# Designing a nanobody against a DUF503 protein

The site on this DUF503 domain-containing protein from a Chloroflexota bacterium posed a mixed chemical problem. An acidic helix ran into a glycine-rich loop and then a histidine-bearing strand, so a binder had to accommodate negative charge, exposed backbone and polar rings close together. All structures and binding outcomes here are computer predictions, not measurements.

Target sequence: MVVGTCELIFQLPENHSLKGKRQVSRSIVQQIRNRFNVSVAEVAALDRWQILSIGVTCATNDSRHANEVMSKVVDFAEDHNGGAVLHQHHIEILST

Starting nanobody: QVQLVESGGGLVQPGGSLRLSCVASGFTFSRRSMNWFRQAPGKEREFVAGVEGRSGYTYYADSVKGRFTVSRDDAKNTVYLQMNSLKPEDTGVYYCKRYDRDRGVSLWGQGTQVTVSS

Predicted complex (target, then binder):
Amino acid sequence: MVVGTCELIFQLPENHSLKGKRQVSRSIVQQIRNRFNVSVAEVAALDRWQILSIGVTCATNDSRHANEVMSKVVDFAEDHNGGAVLHQHHIEILST
Amino acid sequence: QVQLVESGGGLVQPGGSLRLSCVASGFTFSRRSMNWFRQAPGKEREFVAGVEGRSGYTYYADSVKGRFTVSRDDAKNTVYLQMNSLKPEDTGVYYCKRYDRDRGVSLWGQGTQVTVSS
Repeated sequence: MVVGTCELIFQLPENHSLKGKRQVSRSIVQQIRNRFNVSVAEVAALDRWQILSIGVTCATNDSRHANEVMSKVVDFAEDHNGGAVLHQHHIEILST
Repeated sequence: QVQLVESGGGLVQPGGSLRLSCVASGFTFSRRSMNWFRQAPGKEREFVAGVEGRSGYTYYADSVKGRFTVSRDDAKNTVYLQMNSLKPEDTGVYYCKRYDRDRGVSLWGQGTQVTVSS
């Protein structure tokens, strides 16, 4: 079994509250979920209102496919315009 | 290796204008979003304006909306920040930033000083 993972770290420069962050988080999570066959959630920095950490995973039998899916998720995150600016990402492909 | 070099900073009176440039070199074929940040002494770096690479959509901090305009010239690998109606609170070092996809982190320029003083 191959597991693809991606961590996305966004800055939220115009966000002034945890409520506002949750709205941006829900939007990003839903957009990723709608476009890609992946599991996705906010995974860290829950008390930070200007930083958003999103975790993304997929399960497959093909490491090339896992990397391709995660790379496309990063493409989406780089071009996102909903008040979130991609700051950092990390992809990891794990064989089990 | 990708490098970002800002220019166009200077001393200007309140109500004045400046145009900043950020030139990218070592640029890959992929278009990427570009952002302007600024940092006043003793303060954290703050977002100013950004432009998306593919769509060209622009977005601005509330403090600069209506006064600043970001634009890009992909043929010259350059992003501009037109700053009008400048205020003393706009004083700081202005940085351009892009995402470095290969390293998975942000790449920053060296910065250009903007001083708004009477």

Numbering runs sequentially along each chain, without an antibody scheme. Every change was made in the nanobody, and each step was compared with the reference, the best design up to that point.

## Glu52Leu

Glu52 in CDR2 rested against the target's Asn81. With leucine there, predicted affinity was essentially unchanged, and the starting design remained the reference. Leucine kept the contact, although the binder's Tyr99 lost its hydrogen bond to the backbone of target His89. The carboxylate seemed dispensable in this pose.

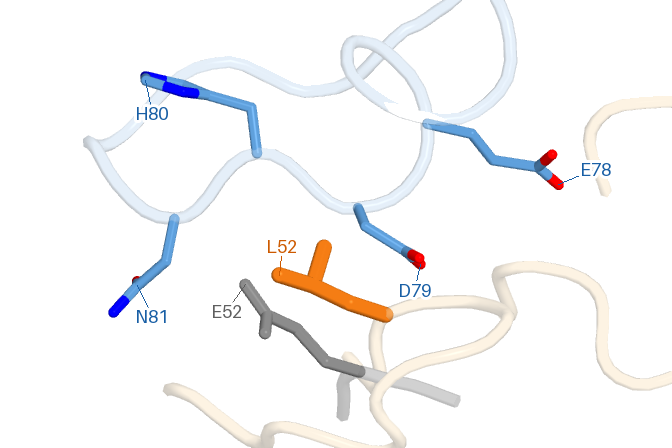
Glu52Leu, with the old side chain in gray, the new one in orange and target Glu78, Asp79, His80 and Asn81 in blue. These views use one predicted model apiece and draw its polar contacts as dashes; the text goes by what most predictions agree on, which may be fewer bonds.

## Gly53Ser/Tyr99Ser

Gly53 in CDR2 had no stable contact. Tyr99 in CDR3 lay across target Glu78 and Leu86 through His89, hydrogen-bonding to the backbone and side chain of His89. Predicted affinity decreased. The variant could not be placed reliably, and this step could not separate the two changes.

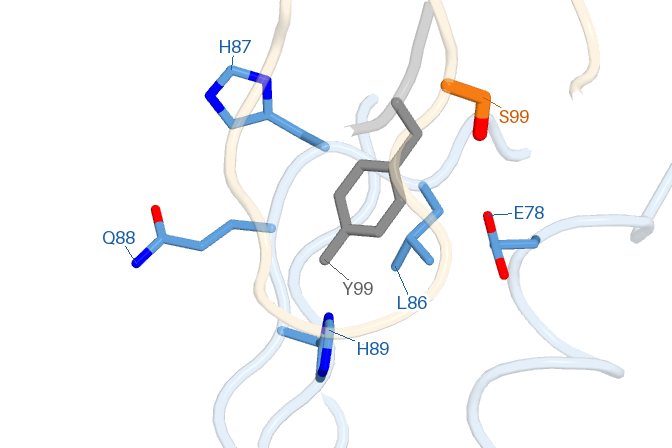
Tyr99Ser overlaid on the earlier pose, near target Glu78 and Leu86 through His89.

## Tyr99Ala

This step changed only Tyr99, whose ring bridged the target's helix and strand. Alanine decreased predicted affinity and left the binding mode uncertain. A methyl group presumably could replace neither the ring's broad surface nor its hydrogen-bonding hydroxyl.

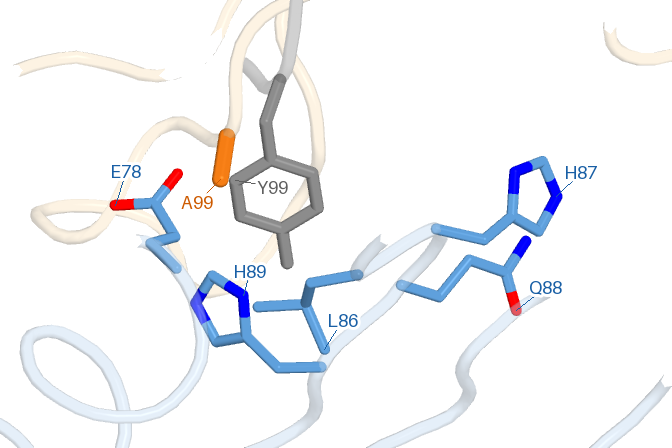
Tyr99Ala beside target Glu78 and Leu86 through His89.

## Arg32Pro/Ser33Lys

In CDR1, Arg32 formed a salt bridge with target Glu78, which Ser33 only grazed. The pair decreased predicted affinity, and no dependable pose emerged. Proline may have distorted the loop, or lysine may have been too long for its space.

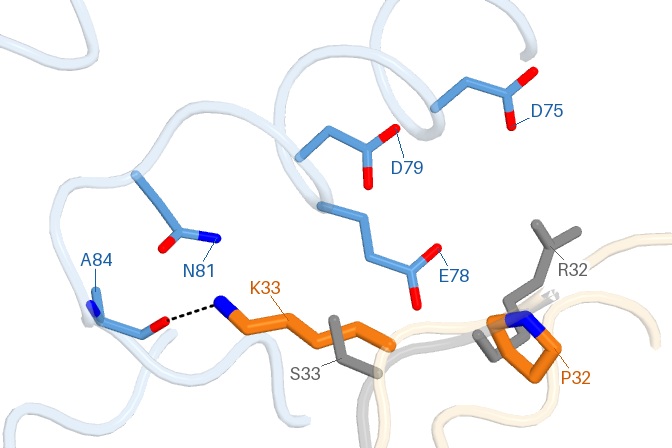
Arg32Pro/Ser33Lys near target Asp75, Glu78 and Asp79.

## Ser33Phe/Lys97Ala

Ser33 sat lightly against target Glu78, while Lys97 in CDR3 brushed target Gln11 and Val85 through His87. A decrease in predicted affinity followed, with no clear placement of the binder. Added bulk beside the helix or lost reach toward the strand could have been responsible.

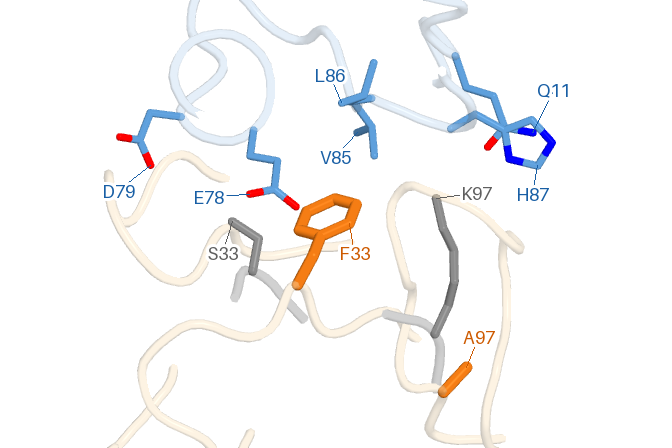
Ser33Phe/Lys97Ala near target Glu78, Asp79 and Val85 through His87.

## Tyr99Ser

Serine alone now replaced the tyrosine that packed on the target's strand and bonded to its His89. Predicted affinity decreased, and the pose was unresolved. A hydroxyl without the ring was apparently insufficient, which could also account for the earlier Gly53Ser/Tyr99Ser result.

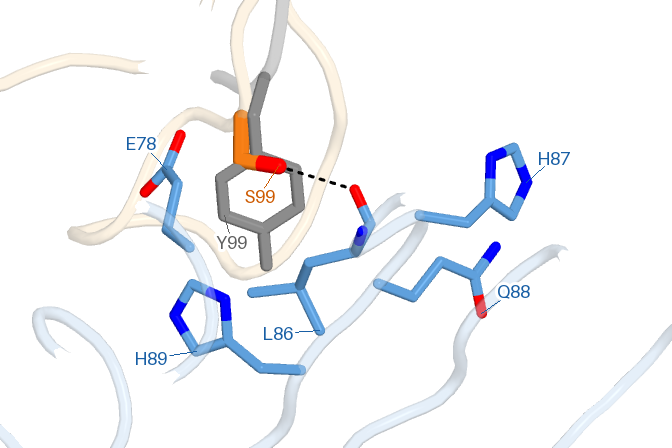
Tyr99Ser beside target Glu78 and Leu86 through His89.

## Arg32Gly/Arg54Trp

Arg32 in CDR1 and Arg54 in CDR2 made salt bridges with target Glu78 and Asp79, respectively. Replacing both increased predicted affinity greatly, and the variant became the reference.

Gly32 hydrogen-bonded through its backbone to target Asp79. Trp54 packed on target Asp79 and His80 and bonded to Asp79 through backbone groups on both sides. The binder's Ser33 gained hydrogen bonds to target Glu78 and Asn81, while CDR3 lost some to target Ser71, His87 and His89. The loops seemed to settle closer to the helix end, where short, directional bonds may have outweighed exposed salt bridges. This step alone could not apportion the credit.

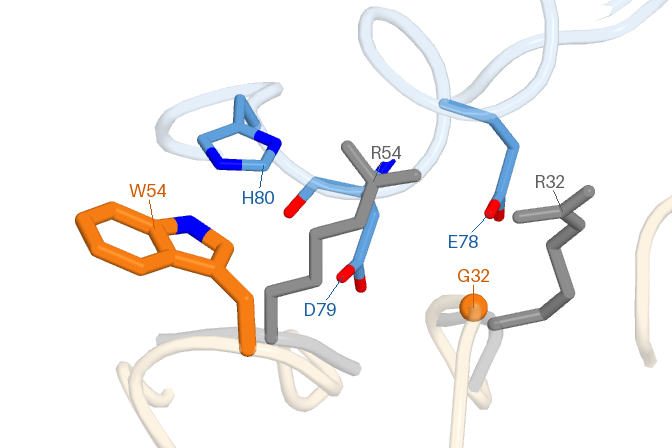
Arg32Gly/Arg54Trp near target Glu78, Asp79 and His80, with the earlier binder overlaid on the new pose.

## Gly53Asn

In the new reference, the backbone of Gly53 hydrogen-bonded to target Asp79. Asparagine decreased predicted affinity sharply and gave no trustworthy pose. The turn may have needed glycine's small size or its freedom of backbone angles.

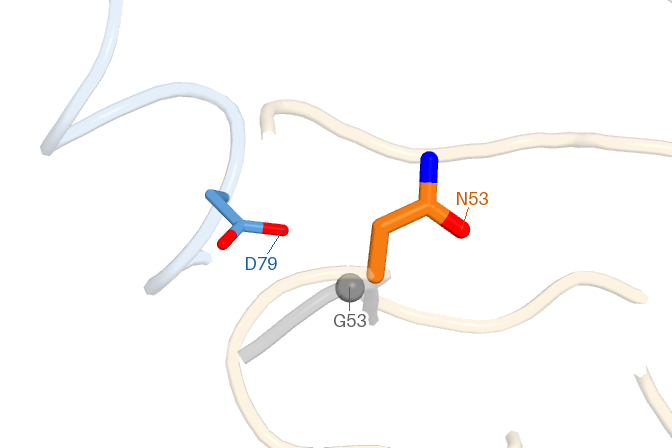
Gly53Asn overlaid on the earlier pose, near target Asp79.

## Tyr59His/Val105Thr

Tyr59 in CDR2 lay against target Gly83, and Val105 in CDR3 skimmed target His87. Together the changes decreased predicted affinity. Both new residues kept similar contacts, but the binder's framework Phe47 left target Val85, and hydrogen bonds from the binder's Ser33 and Glu52 rearranged. The smaller ring may have supported this packing less well, though threonine could also have contributed.

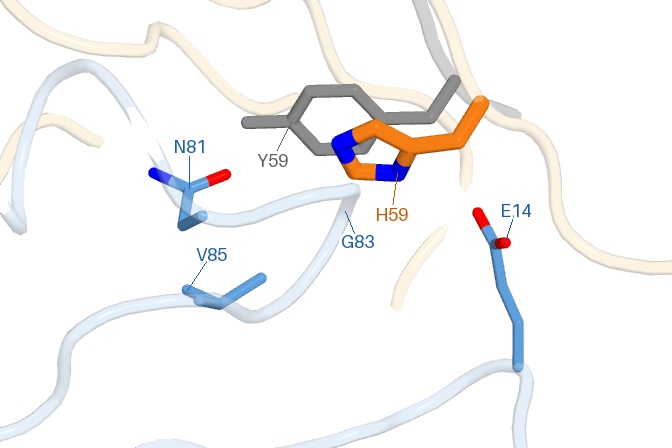
Tyr59His near target Glu14, Asn81, Gly83 and Val85.

## Tyr59Leu/Gly104Ala

Tyr59 covered target Gly83, while Gly104 in CDR3 made only glancing contact with target His87 through His89. Predicted affinity decreased with this pair. Ala104 gained packing on target His89, but Leu59 hardly reached Gly83. A flat ring plausibly suited that bare backbone better than a branched chain, although neither change was tested alone.

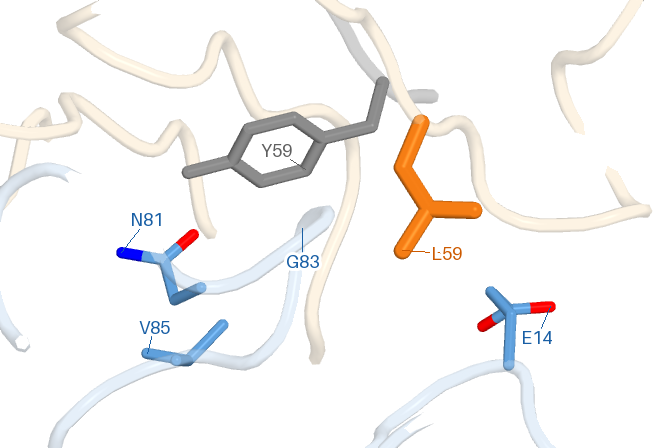
Tyr59Leu near target Glu14, Asn81, Gly83 and Val85.

## Tyr99Phe/Arg101Asp

Tyr99 hydrogen-bonded to target His89. Nearby in CDR3, Arg101 lay along target Ser71, Val74 and Asp75, forming a salt bridge with the last. The decrease in predicted affinity was large, and no convincing complex was found. Aspartate probably met repulsion from the acidic helix, while phenylalanine lacked the hydroxyl; their separate costs were unknown.

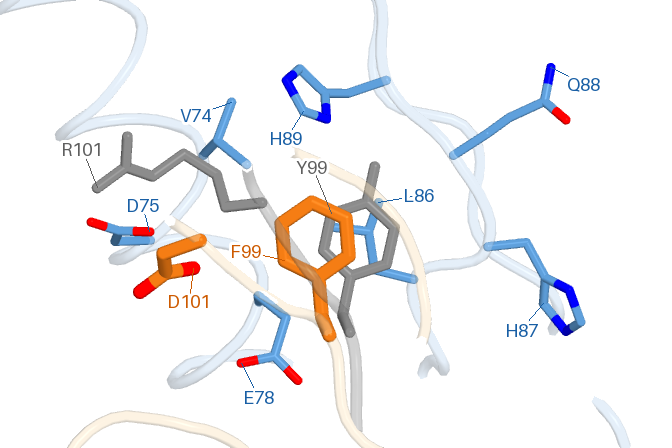
Tyr99Phe/Arg101Asp overlaid on the earlier pose, near target Asp75, Glu78 and His89.

## Glu52Met

Glu52 now packed on target Asp79 through Asn81 and hydrogen-bonded to the backbone of Asn81 and Gly82. Methionine brought a steep decrease in predicted affinity, with no reliable pose. Leucine had been tolerated before these bonds formed, so the shifted interface had probably made the carboxylate important.

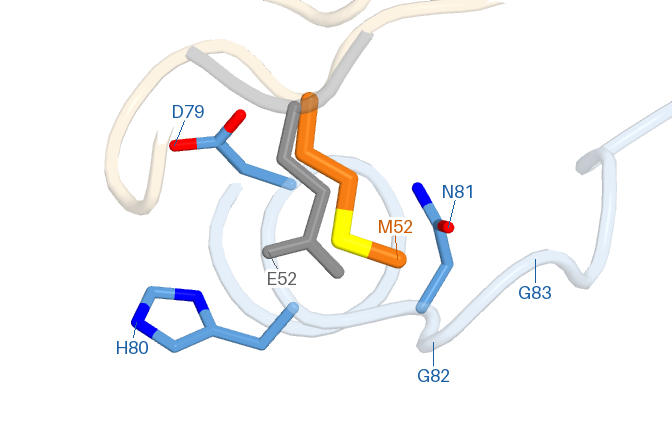
Glu52Met overlaid on the earlier pose, near target Asp79 through Gly83.

## Gly53Gln

Glutamine replaced the glycine whose backbone bonded to target Asp79. Predicted affinity decreased. Gln53 found no lasting contact, and the binder's Ser33 lost its hydrogen bonds to target Glu78 and Asn81. A new salt bridge from the binder's Arg31 to target Asp75 did not compensate. As with asparagine, a side chain here seemed to disturb the close fit.

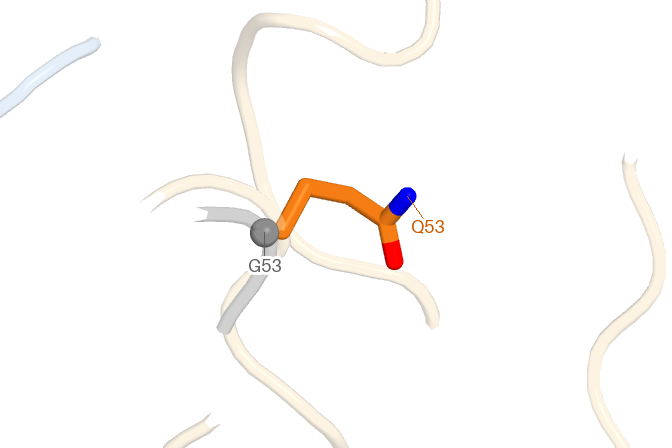
Gly53Gln, with the earlier binder overlaid on the new pose and no target residue near enough to draw.

## Gly32Tyr/Ser106Thr

The backbone of Gly32 bonded to target Asp79, while Ser106 in CDR3 lightly touched target Leu86 and His87. Predicted affinity decreased substantially, and the binder's position became uncertain. Tyrosine crowding the helix was a plausible cause, but an effect of threonine could not be excluded.

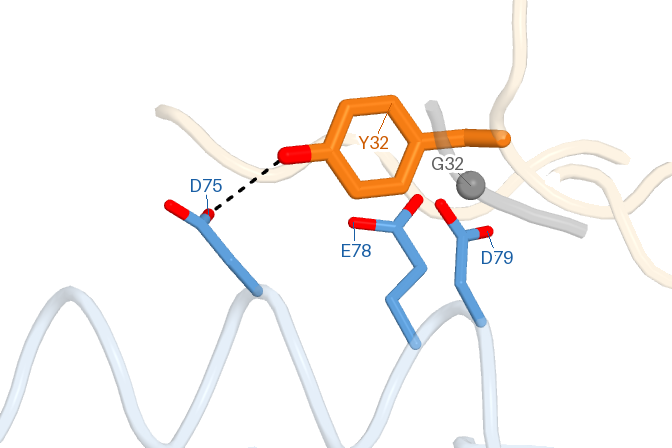
Gly32Tyr near target Asp75, Glu78 and Asp79.

## Tyr99Lys

Tyr99 still spanned target Glu78 and Leu86 through His89. With lysine, predicted affinity decreased markedly and no firm pose remained. Length and a positive charge near the target's glutamate apparently could not stand in for the phenol ring.

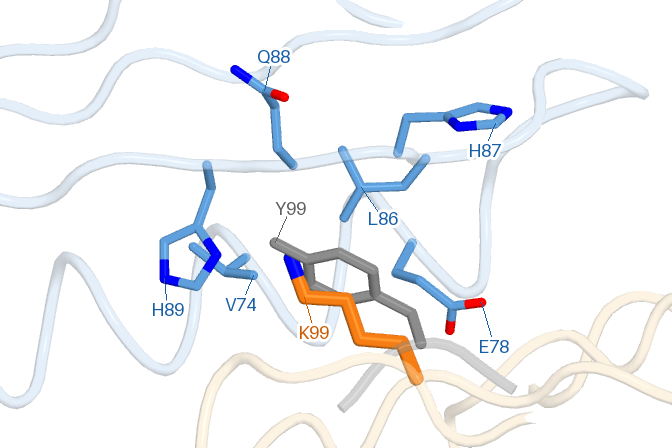
Tyr99Lys overlaid on the earlier pose, near target Val74, Glu78 and Leu86 through His89.

## Lys97Arg

Lys97 hydrogen-bonded to the backbone of target Leu86. Arginine produced a large increase in predicted affinity, and this design became the reference. It made the same bond, so the contacts did not explain the gain. Its longer reach and planar guanidinium may have offered better geometry.

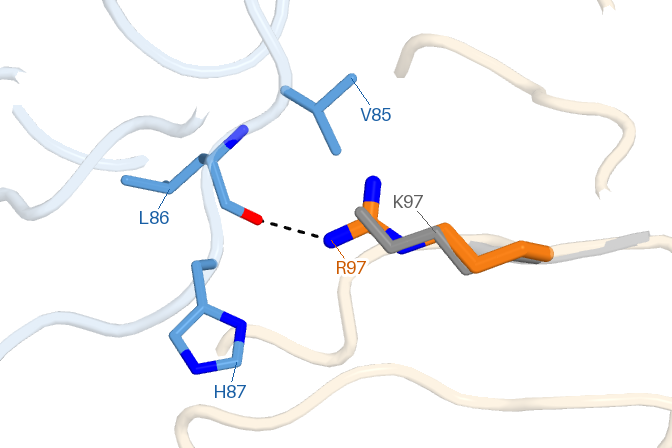
Lys97Arg beside target Val85, Leu86 and His87.

## Trp54Arg

Trp54 packed on target Asp79 and His80 and hydrogen-bonded to Asp79. Restoring arginine decreased predicted affinity greatly. Arg54 stayed on Asp79 but lost the His80 contact and the bond to Asp79's backbone. The binder's Ser33 also lost a bond to target Glu78, and its Phe47 left target Glu14. This reversal supported a contribution from tryptophan itself, probably through its indole ring.

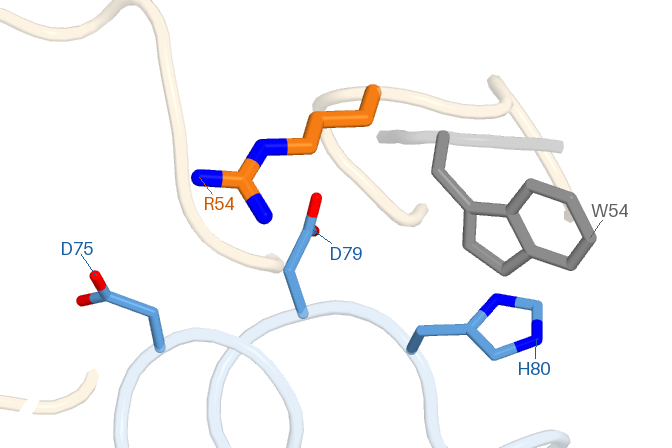
Trp54Arg near target Asp75, Asp79 and His80.

## Arg97Val

Arg97 reached the backbone of target Leu86. Predicted affinity decreased heavily with valine, and the complex could not be modelled with confidence. A short, nonpolar side chain presumably could neither span the gap nor donate the hydrogen bond.

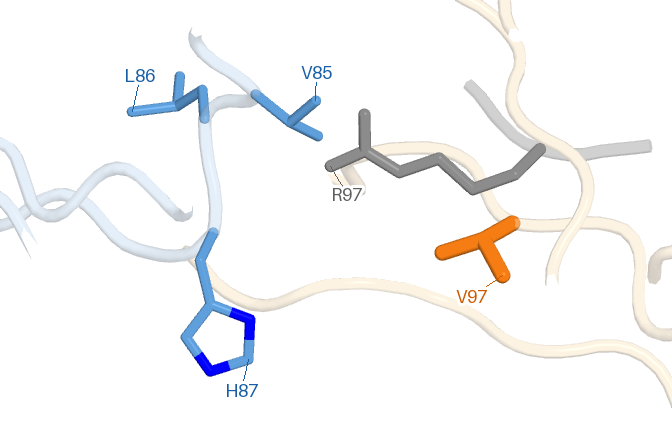
Arg97Val beside target Val85, Leu86 and His87.

## The resulting design and the target's preferences

The best design carried Arg32Gly/Arg54Trp/Lys97Arg. Its predicted affinity was far above that of the start, with a confidently modelled interface.

Final nanobody: QVQLVESGGGLVQPGGSLRLSCVASGFTFSRGSMNWFRQAPGKEREFVAGVEGWSGYTYYADSVKGRFTVSRDDAKNTVYLQMNSLKPEDTGVYYCRRYDRDRGVSLWGQGTQVTVSS

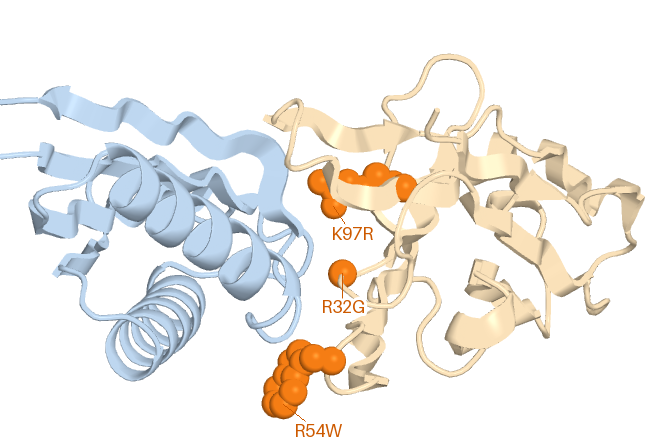
The final complex, with the target in pale blue, the binder in pale orange and side chains differing from the start as orange spheres.

At the target's helix end and loop, the predictions favored close backbone contact and aromatic packing. The binder's Trp54 covered target Asp79 and His80, its Gly53 and Ser33 bonded to Asp79, and its Glu52 bonded to the backbone of target Asn81 and Gly82. Along the target's strand, they favored Tyr99 against Leu86 through His89, and Arg97 as a long donor to the Leu86 backbone.

Small residues at binder positions 32 and 33, Tyr59 over target Gly83 and Arg101 facing target Asp75 also appeared useful, though these were only changed in pairs. The predictions argued against adding a side chain at binder position 53, removing the ring at 99, shortening 97, or placing methionine at 52 in the shifted pose. Despite the site's acidity, positive charge alone was a poor guide: tryptophan was favored over arginine at 54, and tyrosine over lysine at 99.